# Fitting a minibinder to the helix and strand edge of a YrbI family phosphatase

This site on a YrbI family phosphatase from Bacteroidales posed a mixed chemical problem. A binder had to satisfy the backbone hydrogen bonds of an exposed strand while covering neighbouring helices that carry hydrocarbon, hydroxyl and acidic side chains. Everything said here about structures and binding comes from computational prediction, not measurement.

Target sequence: MSSIAYDLTRIRAVAFDVDGVLSPSTIPMSNDGIPQRMANIKDGYALQLAARLGLKIVIITGANTPALLTRYSTLGIHDIYLKASHKLPVLEQWMKENGLEPHEVAYCGDDIPDIPAMKAVGLAVAPRDAAVEVRDLASYISPFNGGYGVARDLIEQILKAKGQWLADAEAFGW

Starting binder: SIAFYRRVFAPLFARLRLGETLVVRVRDMDEDADEPDENGDPPLITTNFTLRRDPAGAVSLEIVESR

The predicted pose of the binder on its target:
């Protein structure tokens, strides 16, 4: 039984913000002032498995760095929106292109810029350490802080609900 | 440049199967555009990165940008 009060079998797609979701809200800066974003390895397993199984995944971030392209494209995520100063228009365009209805989409966000996009989907998800306004809006608050397993938590529950977690030999490689 | 993005996608090229083609789609909002889109937002610039490994194992990268 999932801890998420939503019919996860309806979810065909998940959108993720990066900072505060796939990476922590606090990150090291290089000497040149460039954020050195972190990547969670357990999230990586879940994201790659889900992408291989046909769950549609999009990254929508205000960040503009090729490291994100390297990381997420290698996991099988091939829809990546950089420099997204406004998340909702990007999300709506992506949903239209993929024939996705709001009830088929989950959005995971952590801060004020995520709010319009979170209101536009059937399943709004927040990390434990998201802004209070974001947590109040979310249908599910993950027990994990951003960058520390939120994507793994959400994806694992979705795949379990669909009977796709530990379902075959693909689960044991990545 | 093509050389730059070949380095960016090097791990993905290493994972391509023989004969496989993948498209990575990157979109940016063009905050400097002269005209907004139909909704009043900055228009999107789409860059399609087409990665190929032919049956002989040779890899190629094509970069196409569109509005």
């Amino acid at each position: 039984m999932s801890s998420i009060a939503y019919d996860l079998t309806r979810i065909r797609a998940v959108a993720f913000d990066v900072d505060g979701v796939l990476s922590p809200s606090t990150i090291p800066m290089s000497n040149d002032g460039i954020p050195q974003r972190m990547a969670n390895i357990k999230d990586g397993y879940a994201l790659q498995l889900a992408a291989r199984l046909g769950l549609k995944i999009v990254i929508i971030t205000g960040a503009n760095t090729p490291a994100l392209l390297t990381r997420y494209s290698t996991l099988g995520i091939h829809d990546i929106y950089l420099k997204a100063s406004h998340k909702l228009p990007v999300l709506e365009q992506w949903m239209k292109e993929n024939g996705l209805e709001p009830h088929e989409v989950a959005y995971c966000g952590d801060d004020i810029p995520d709010i319009p996009a979170m209101k536009a989907v059937g399943l709004a998800v927040a990390p434990r350490d998201a802004a209070v306004e974001v947590r109040d809006l979310a249908s599910y608050i993950s027990p994990f802080n951003g960058g520390y397993g939120v994507a793994r938590d959400l994806i694992e529950q979705i795949l379990k609900a669909k009977g796709q977690w530990l379902a075959d030999a693909e689960a044991f490689g990545w | 440049s093509i050389a730059f993005y070949r380095r960016v996608f090097a791990p993905l090229f290493a994972r391509l199967r023989l004969g496989e083609t993948l498209v990575v789609r990157v979109r940016d909002m063009d905050e400097d555009a002269d005209e907004p889109d139909e909704n009043g937002d900055p228009p999107l610039i789409t860059t399609n990165f087409t990665l190929r490994r032919d049956p002989a194992g040779a890899v190629s990268l094509e970069i196409v940008e569109s509005r």

In the starting model, the binder's helix lay along target P66, L69, T70, S73 and T74, and its first strand paired with target H78, I80 and L82. Each design was made from, and compared with, the best binder so far, called the parent sequence.

## Where the binder's strand meets its helix

V23L lowered predicted affinity. Binder V23 had only grazed target H78, and the leucine variant could not be placed reliably. Valine's greater preference for strands may have mattered, since that faint contact explained little.

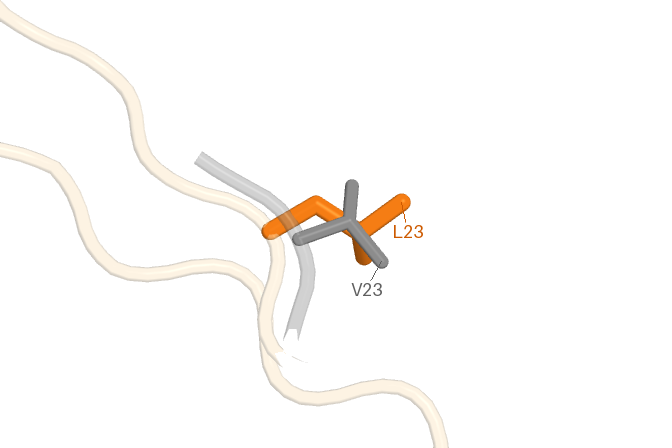
V23L, with the old side chain gray and the new one orange; target residues, blue in close-ups, are too distant to be drawn here. In every panel, a dashed line is a polar contact in that particular model; some don't hold up in repeat predictions, and the text doesn't count them.

V24L, one position along, was also expected to hurt. The valine had rested against target S73 and H78, whereas leucine left the binding mode uncertain, perhaps because it needed more room.

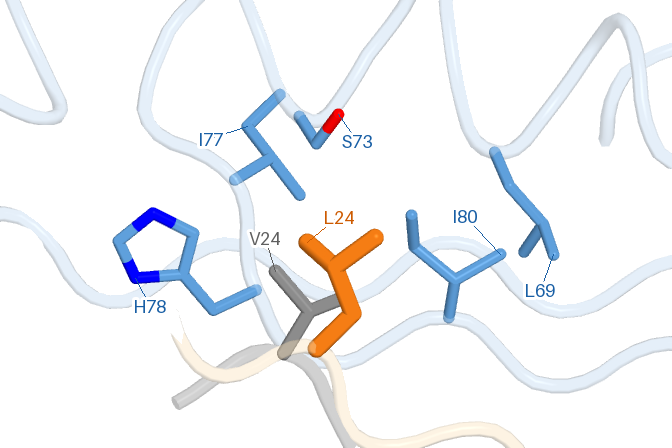
V24L with target L69, S73, I77, H78 and I80.

With F9M, in the binder's helix, predicted affinity fell. The phenyl ring had covered target L69 and S73, and no dependable complex emerged with methionine. A flexible chain may have been a poor substitute for a flat, rigid surface.

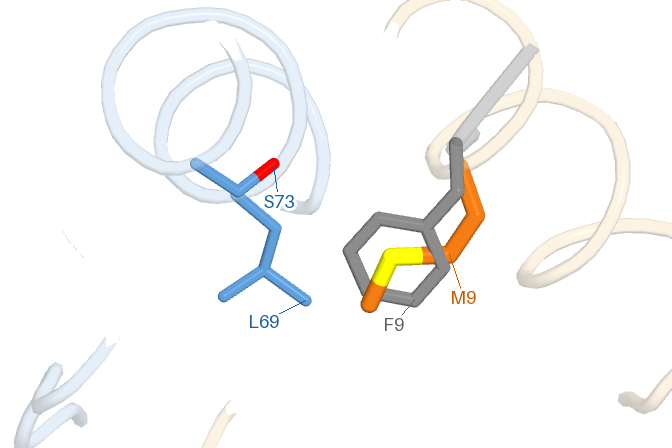
F9M laid onto the parent's pose, with target L69 and S73.

## The binder's helix along target S73 and T74

L12T was predicted to be advantageous and entered the parent sequence. Leucine had simply leaned on target S73. Threonine touched both S73 and T74, hydrogen bonding to the former and to the backbone of the latter. A small hydroxyl side chain seemed to suit this polar patch, even though binder L22 and V24 loosened their hold on the target.

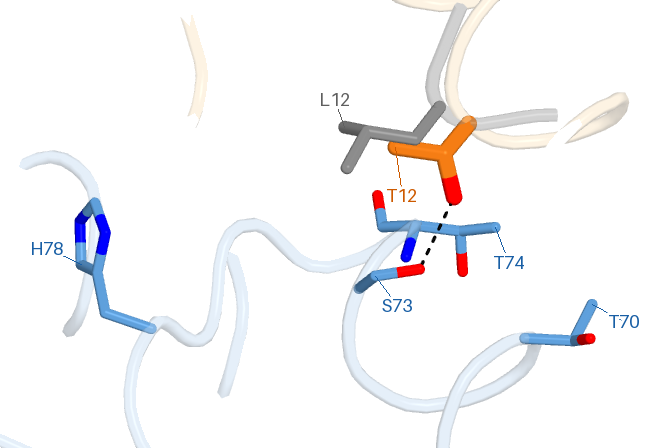
L12T with target T70, S73, T74 and H78.

T12I/R15A/E31K made predicted affinity fall sharply. It removed three of the binder's hydrogen-bonding side chains: T12, R15 (bonded to target Q48 and the T74 backbone) and loop residue E31 (bonded to target S85). No trustworthy arrangement remained, and the blame could not be divided among the edits.

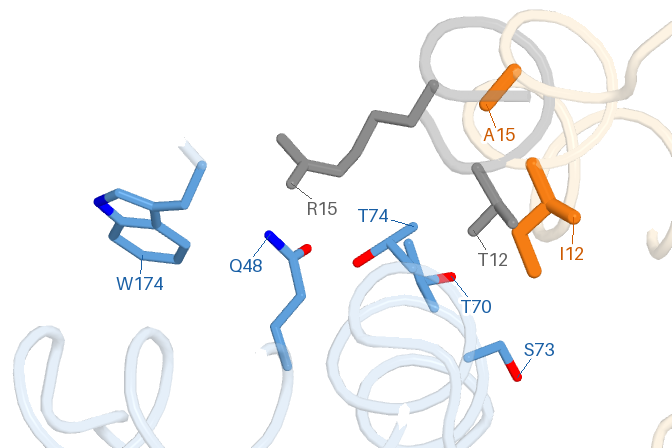
T12I and R15A with target Q48, T70, S73, T74 and W174.

R15N was predicted to be tolerated, with no clear gain, so the parent sequence kept arginine. Asparagine preserved the hydrogen bonds to target Q48 and the T74 backbone and avoided arginine's closeness to the positive target R52. Binder R17 also gained a salt bridge to target E170. Hydrogen bonding therefore looked more relevant than charge at position 15.

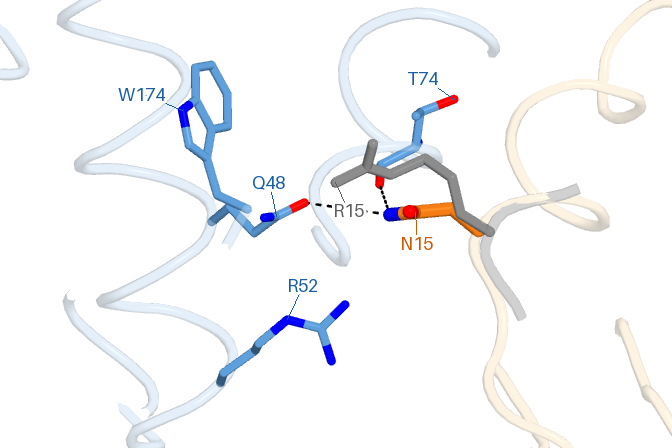
R15N with target Q48, R52, T74 and W174.

T12H was expected to hurt badly. Threonine's bonds to target S73 and T74 gave way to a complex too uncertain to interpret. Histidine is polar too, so its bulk or geometry was the likelier problem.

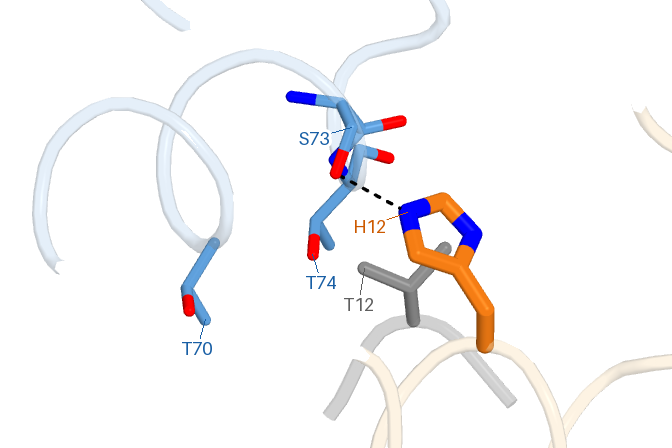
T12H with target T70, S73 and T74.

## The binder's strands and the target's strand edge

Predicted affinity rose with L22M, which was carried forward. Leucine, in the first strand, had only skimmed target S73, G76 and H78, while methionine settled against all three, plausibly because an unbranched chain reaches farther. Binder R25 also formed a salt bridge with target E97.

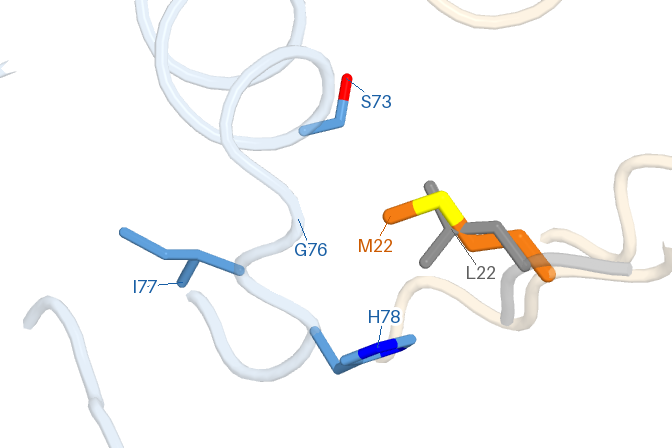
L22M with target S73, G76, I77 and H78.

T46K, in the second strand, was expected to help and joined the parent sequence. Threonine had made no lasting target contact, and lysine just reached target Q93 and E97. Binder T12 gained a hydrogen bond to target T74, but binder R25 and R27 lost their salt bridges to E97, and R27 its hydrogen bond to target Y81. Extra positive charge near an acid may have helped, though the contacts did not clearly explain the gain.

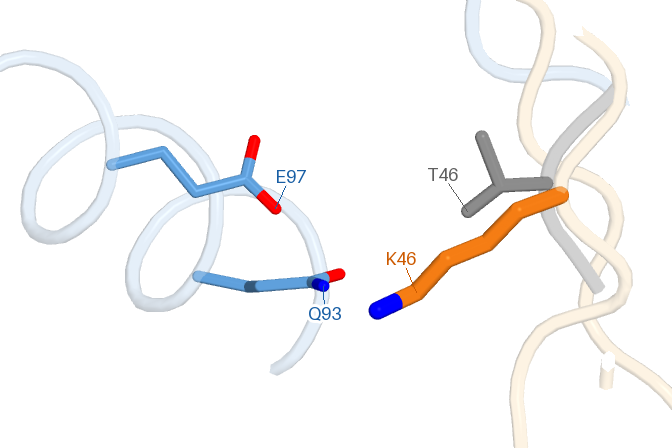
T46K with target Q93 and E97.

V24N was predicted to be severely damaging. Valine by then only brushed target S73, H78 and I80, yet asparagine left the binder without a convincing placement. Together with V24L, this suggested a need for a compact, nonpolar, strand-favoring residue, possibly to support the binder's own fold.

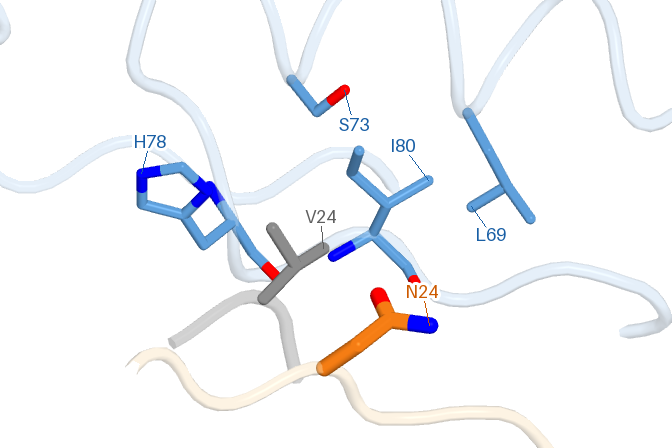
V24N with target L69, S73, H78 and I80.

V26Y brought a steep fall in predicted affinity. Tyrosine touched target L69 and L82 just as valine had, so the contacts gave no explanation. The larger ring may have crowded the paired strands.

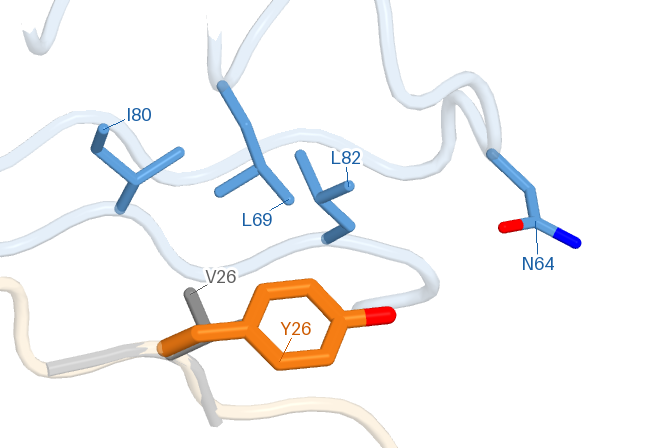
V26Y with target N64, L69, I80 and L82.

R25E/R27H/D41K was likewise expected to hurt greatly. Backbone pairing survived, and binder H27 hydrogen bonded to target Y81. However, the salt bridge from binder R25 to target D79 was replaced by a glutamate close to both D79 and E97, and binder K41 lost the loop's contact with target P89. Charge repulsion was a plausible cause, although no edit was tested alone.

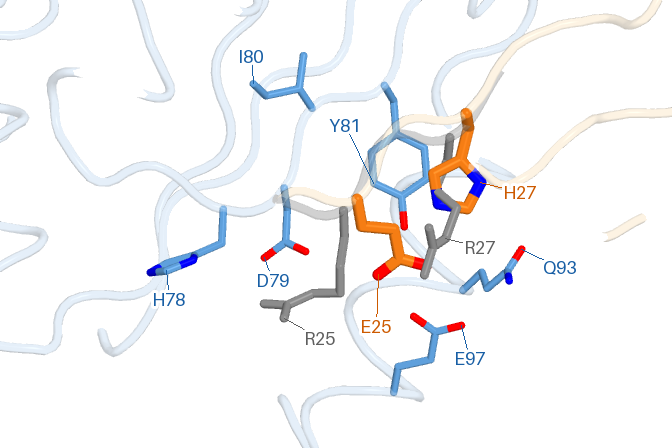
R27H and R25E with target H78, D79, I80, Y81, Q93 and E97.

## Around target P66 and L69, and along the strand to the loops

F9L reduced predicted affinity. Leucine kept the contact with target L69 but no longer reached S73, and the binder's loop lost contacts with target S85 and P89. Despite some new contacts elsewhere, the result agreed with F9M in suggesting a preference for an aromatic ring.

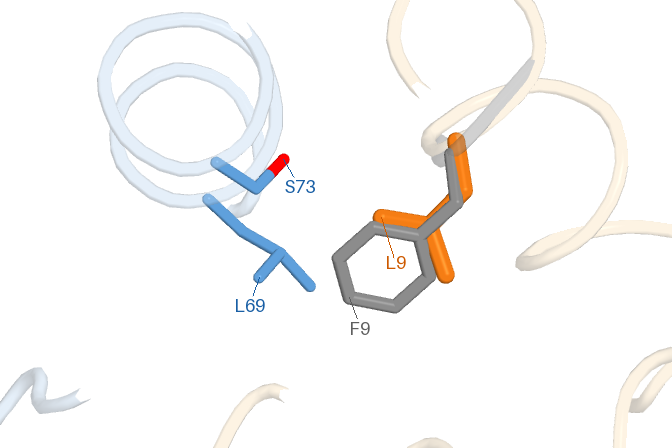
F9L with target L69 and S73.

F9Y/D28E/D41Y raised predicted affinity and became the parent sequence. Binder Y9 still covered target L69 and S73. The longer E28 added target L82 to the existing K83 contact, and Y41 in the binder's loop spanned target H86 as well as P89. Binder M29 and L44 also picked up target S85 and Q93, respectively. Broader coverage probably helped, but no single edit could be credited.

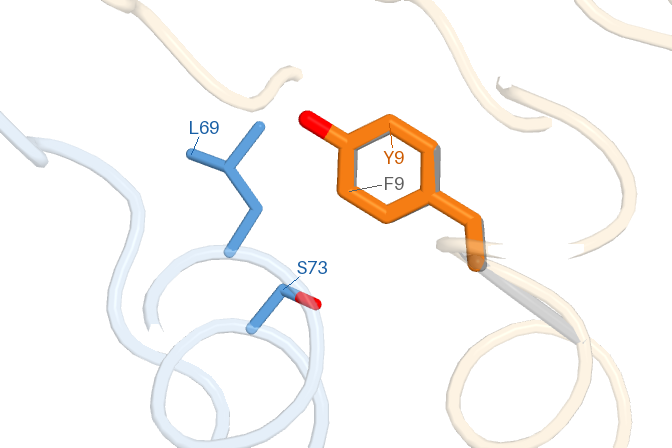
F9Y with target L69 and S73.

F4L/E28Q/P42Y was predicted to be damaging. Binder L4 lost the contact phenylalanine had made with target P66, and Y42 found no steady partner where proline had grazed target S85 and H86. Binder Q28 gained a hydrogen bond to target N64, but binder M29 slipped off target A84 and S85. The losses apparently outweighed the gains, with each edit's share unknown.

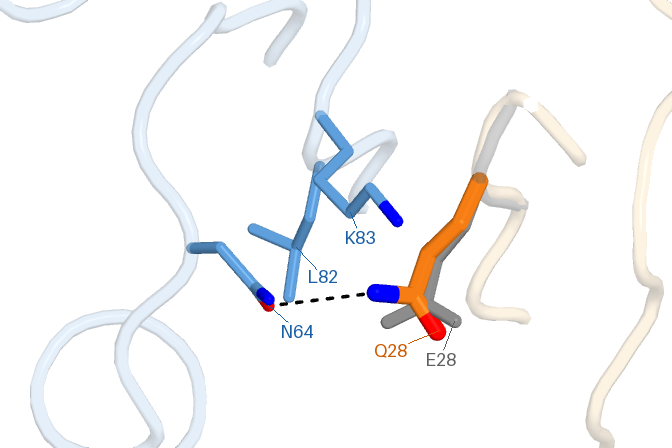
E28Q with target N64, L82 and K83.

Predicted affinity fell with R27Y. Like arginine, tyrosine lay against target Y81 and paired with the L82 backbone, and it added hydrogen bonds to target E97 and the I80 backbone. These contacts did not explain the fall. Removing positive charge near E97 may have contributed, as may binder V8's lost contact with target L69.

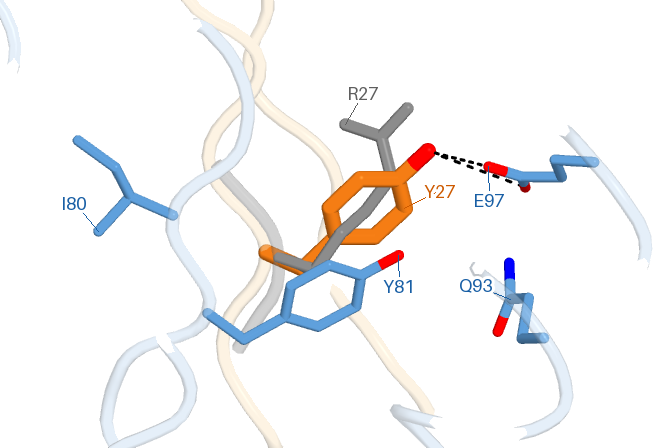
R27Y with target I80, Y81, Q93 and E97.

V8Y, in the helix, was predicted to be highly damaging. Valine had nestled against target P66 and L69, whereas tyrosine touched P66 and A67, keeping the backbone hydrogen bond to target T70. Binder L44 also lost target Q93. The ring may have been too large for valine's niche.

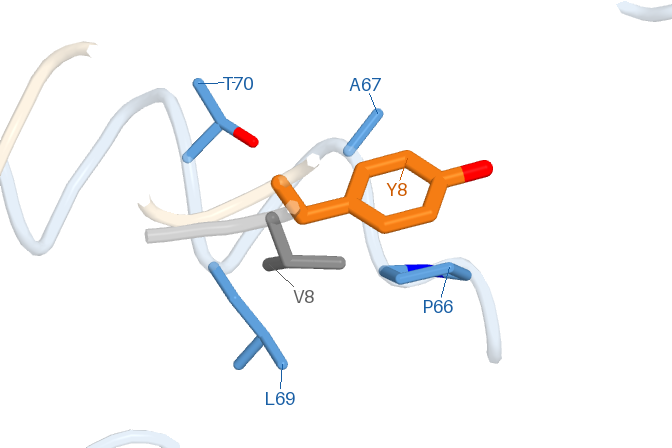
V8Y with target P66, A67, L69 and T70.

## The whole interface

The best design carried F9Y/L12T/L22M/D28E/D41Y/T46K. Its predicted affinity was far above that of the start, and its interface was modelled with confidence.

Final binder: SIAFYRRVYAPTFARLRLGETMVVRVREMDEDADEPDENGYPPLIKTNFTLRRDPAGAVSLEIVESR

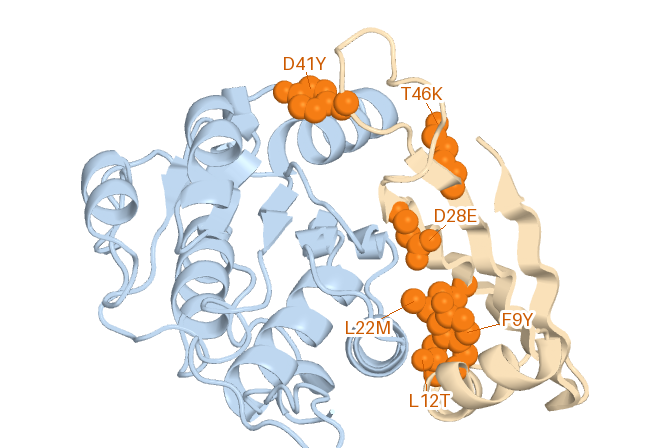
The final complex, with the target pale blue, the binder pale orange and side chains that differ from the start as orange spheres.

On the binder's helix, the predictions favored a compact valine at 8 against target P66 and L69, an aromatic ring at 9 across L69 and S73, and a small hydroxyl side chain at 12 beside S73 and T74. Either arginine or asparagine served at 15 to bond with target Q48.

Along the binder's strands, they favored backbone pairing through positions 25 and 27, with methionine at 22, valines at 23, 24 and 26, and positive residues at 25, 27 and 46 near the target's acidic D79 and E97. Binder F4, E28, M29, E31 and Y41 extended the footprint, though their individual worth was not isolated. The predictions argued against bulky rings at 8, 12 and 26, nonaromatic replacements at 9, leucine at 23 or 24, asparagine at 24, tyrosine at 27 and, less certainly, negative charge facing target D79.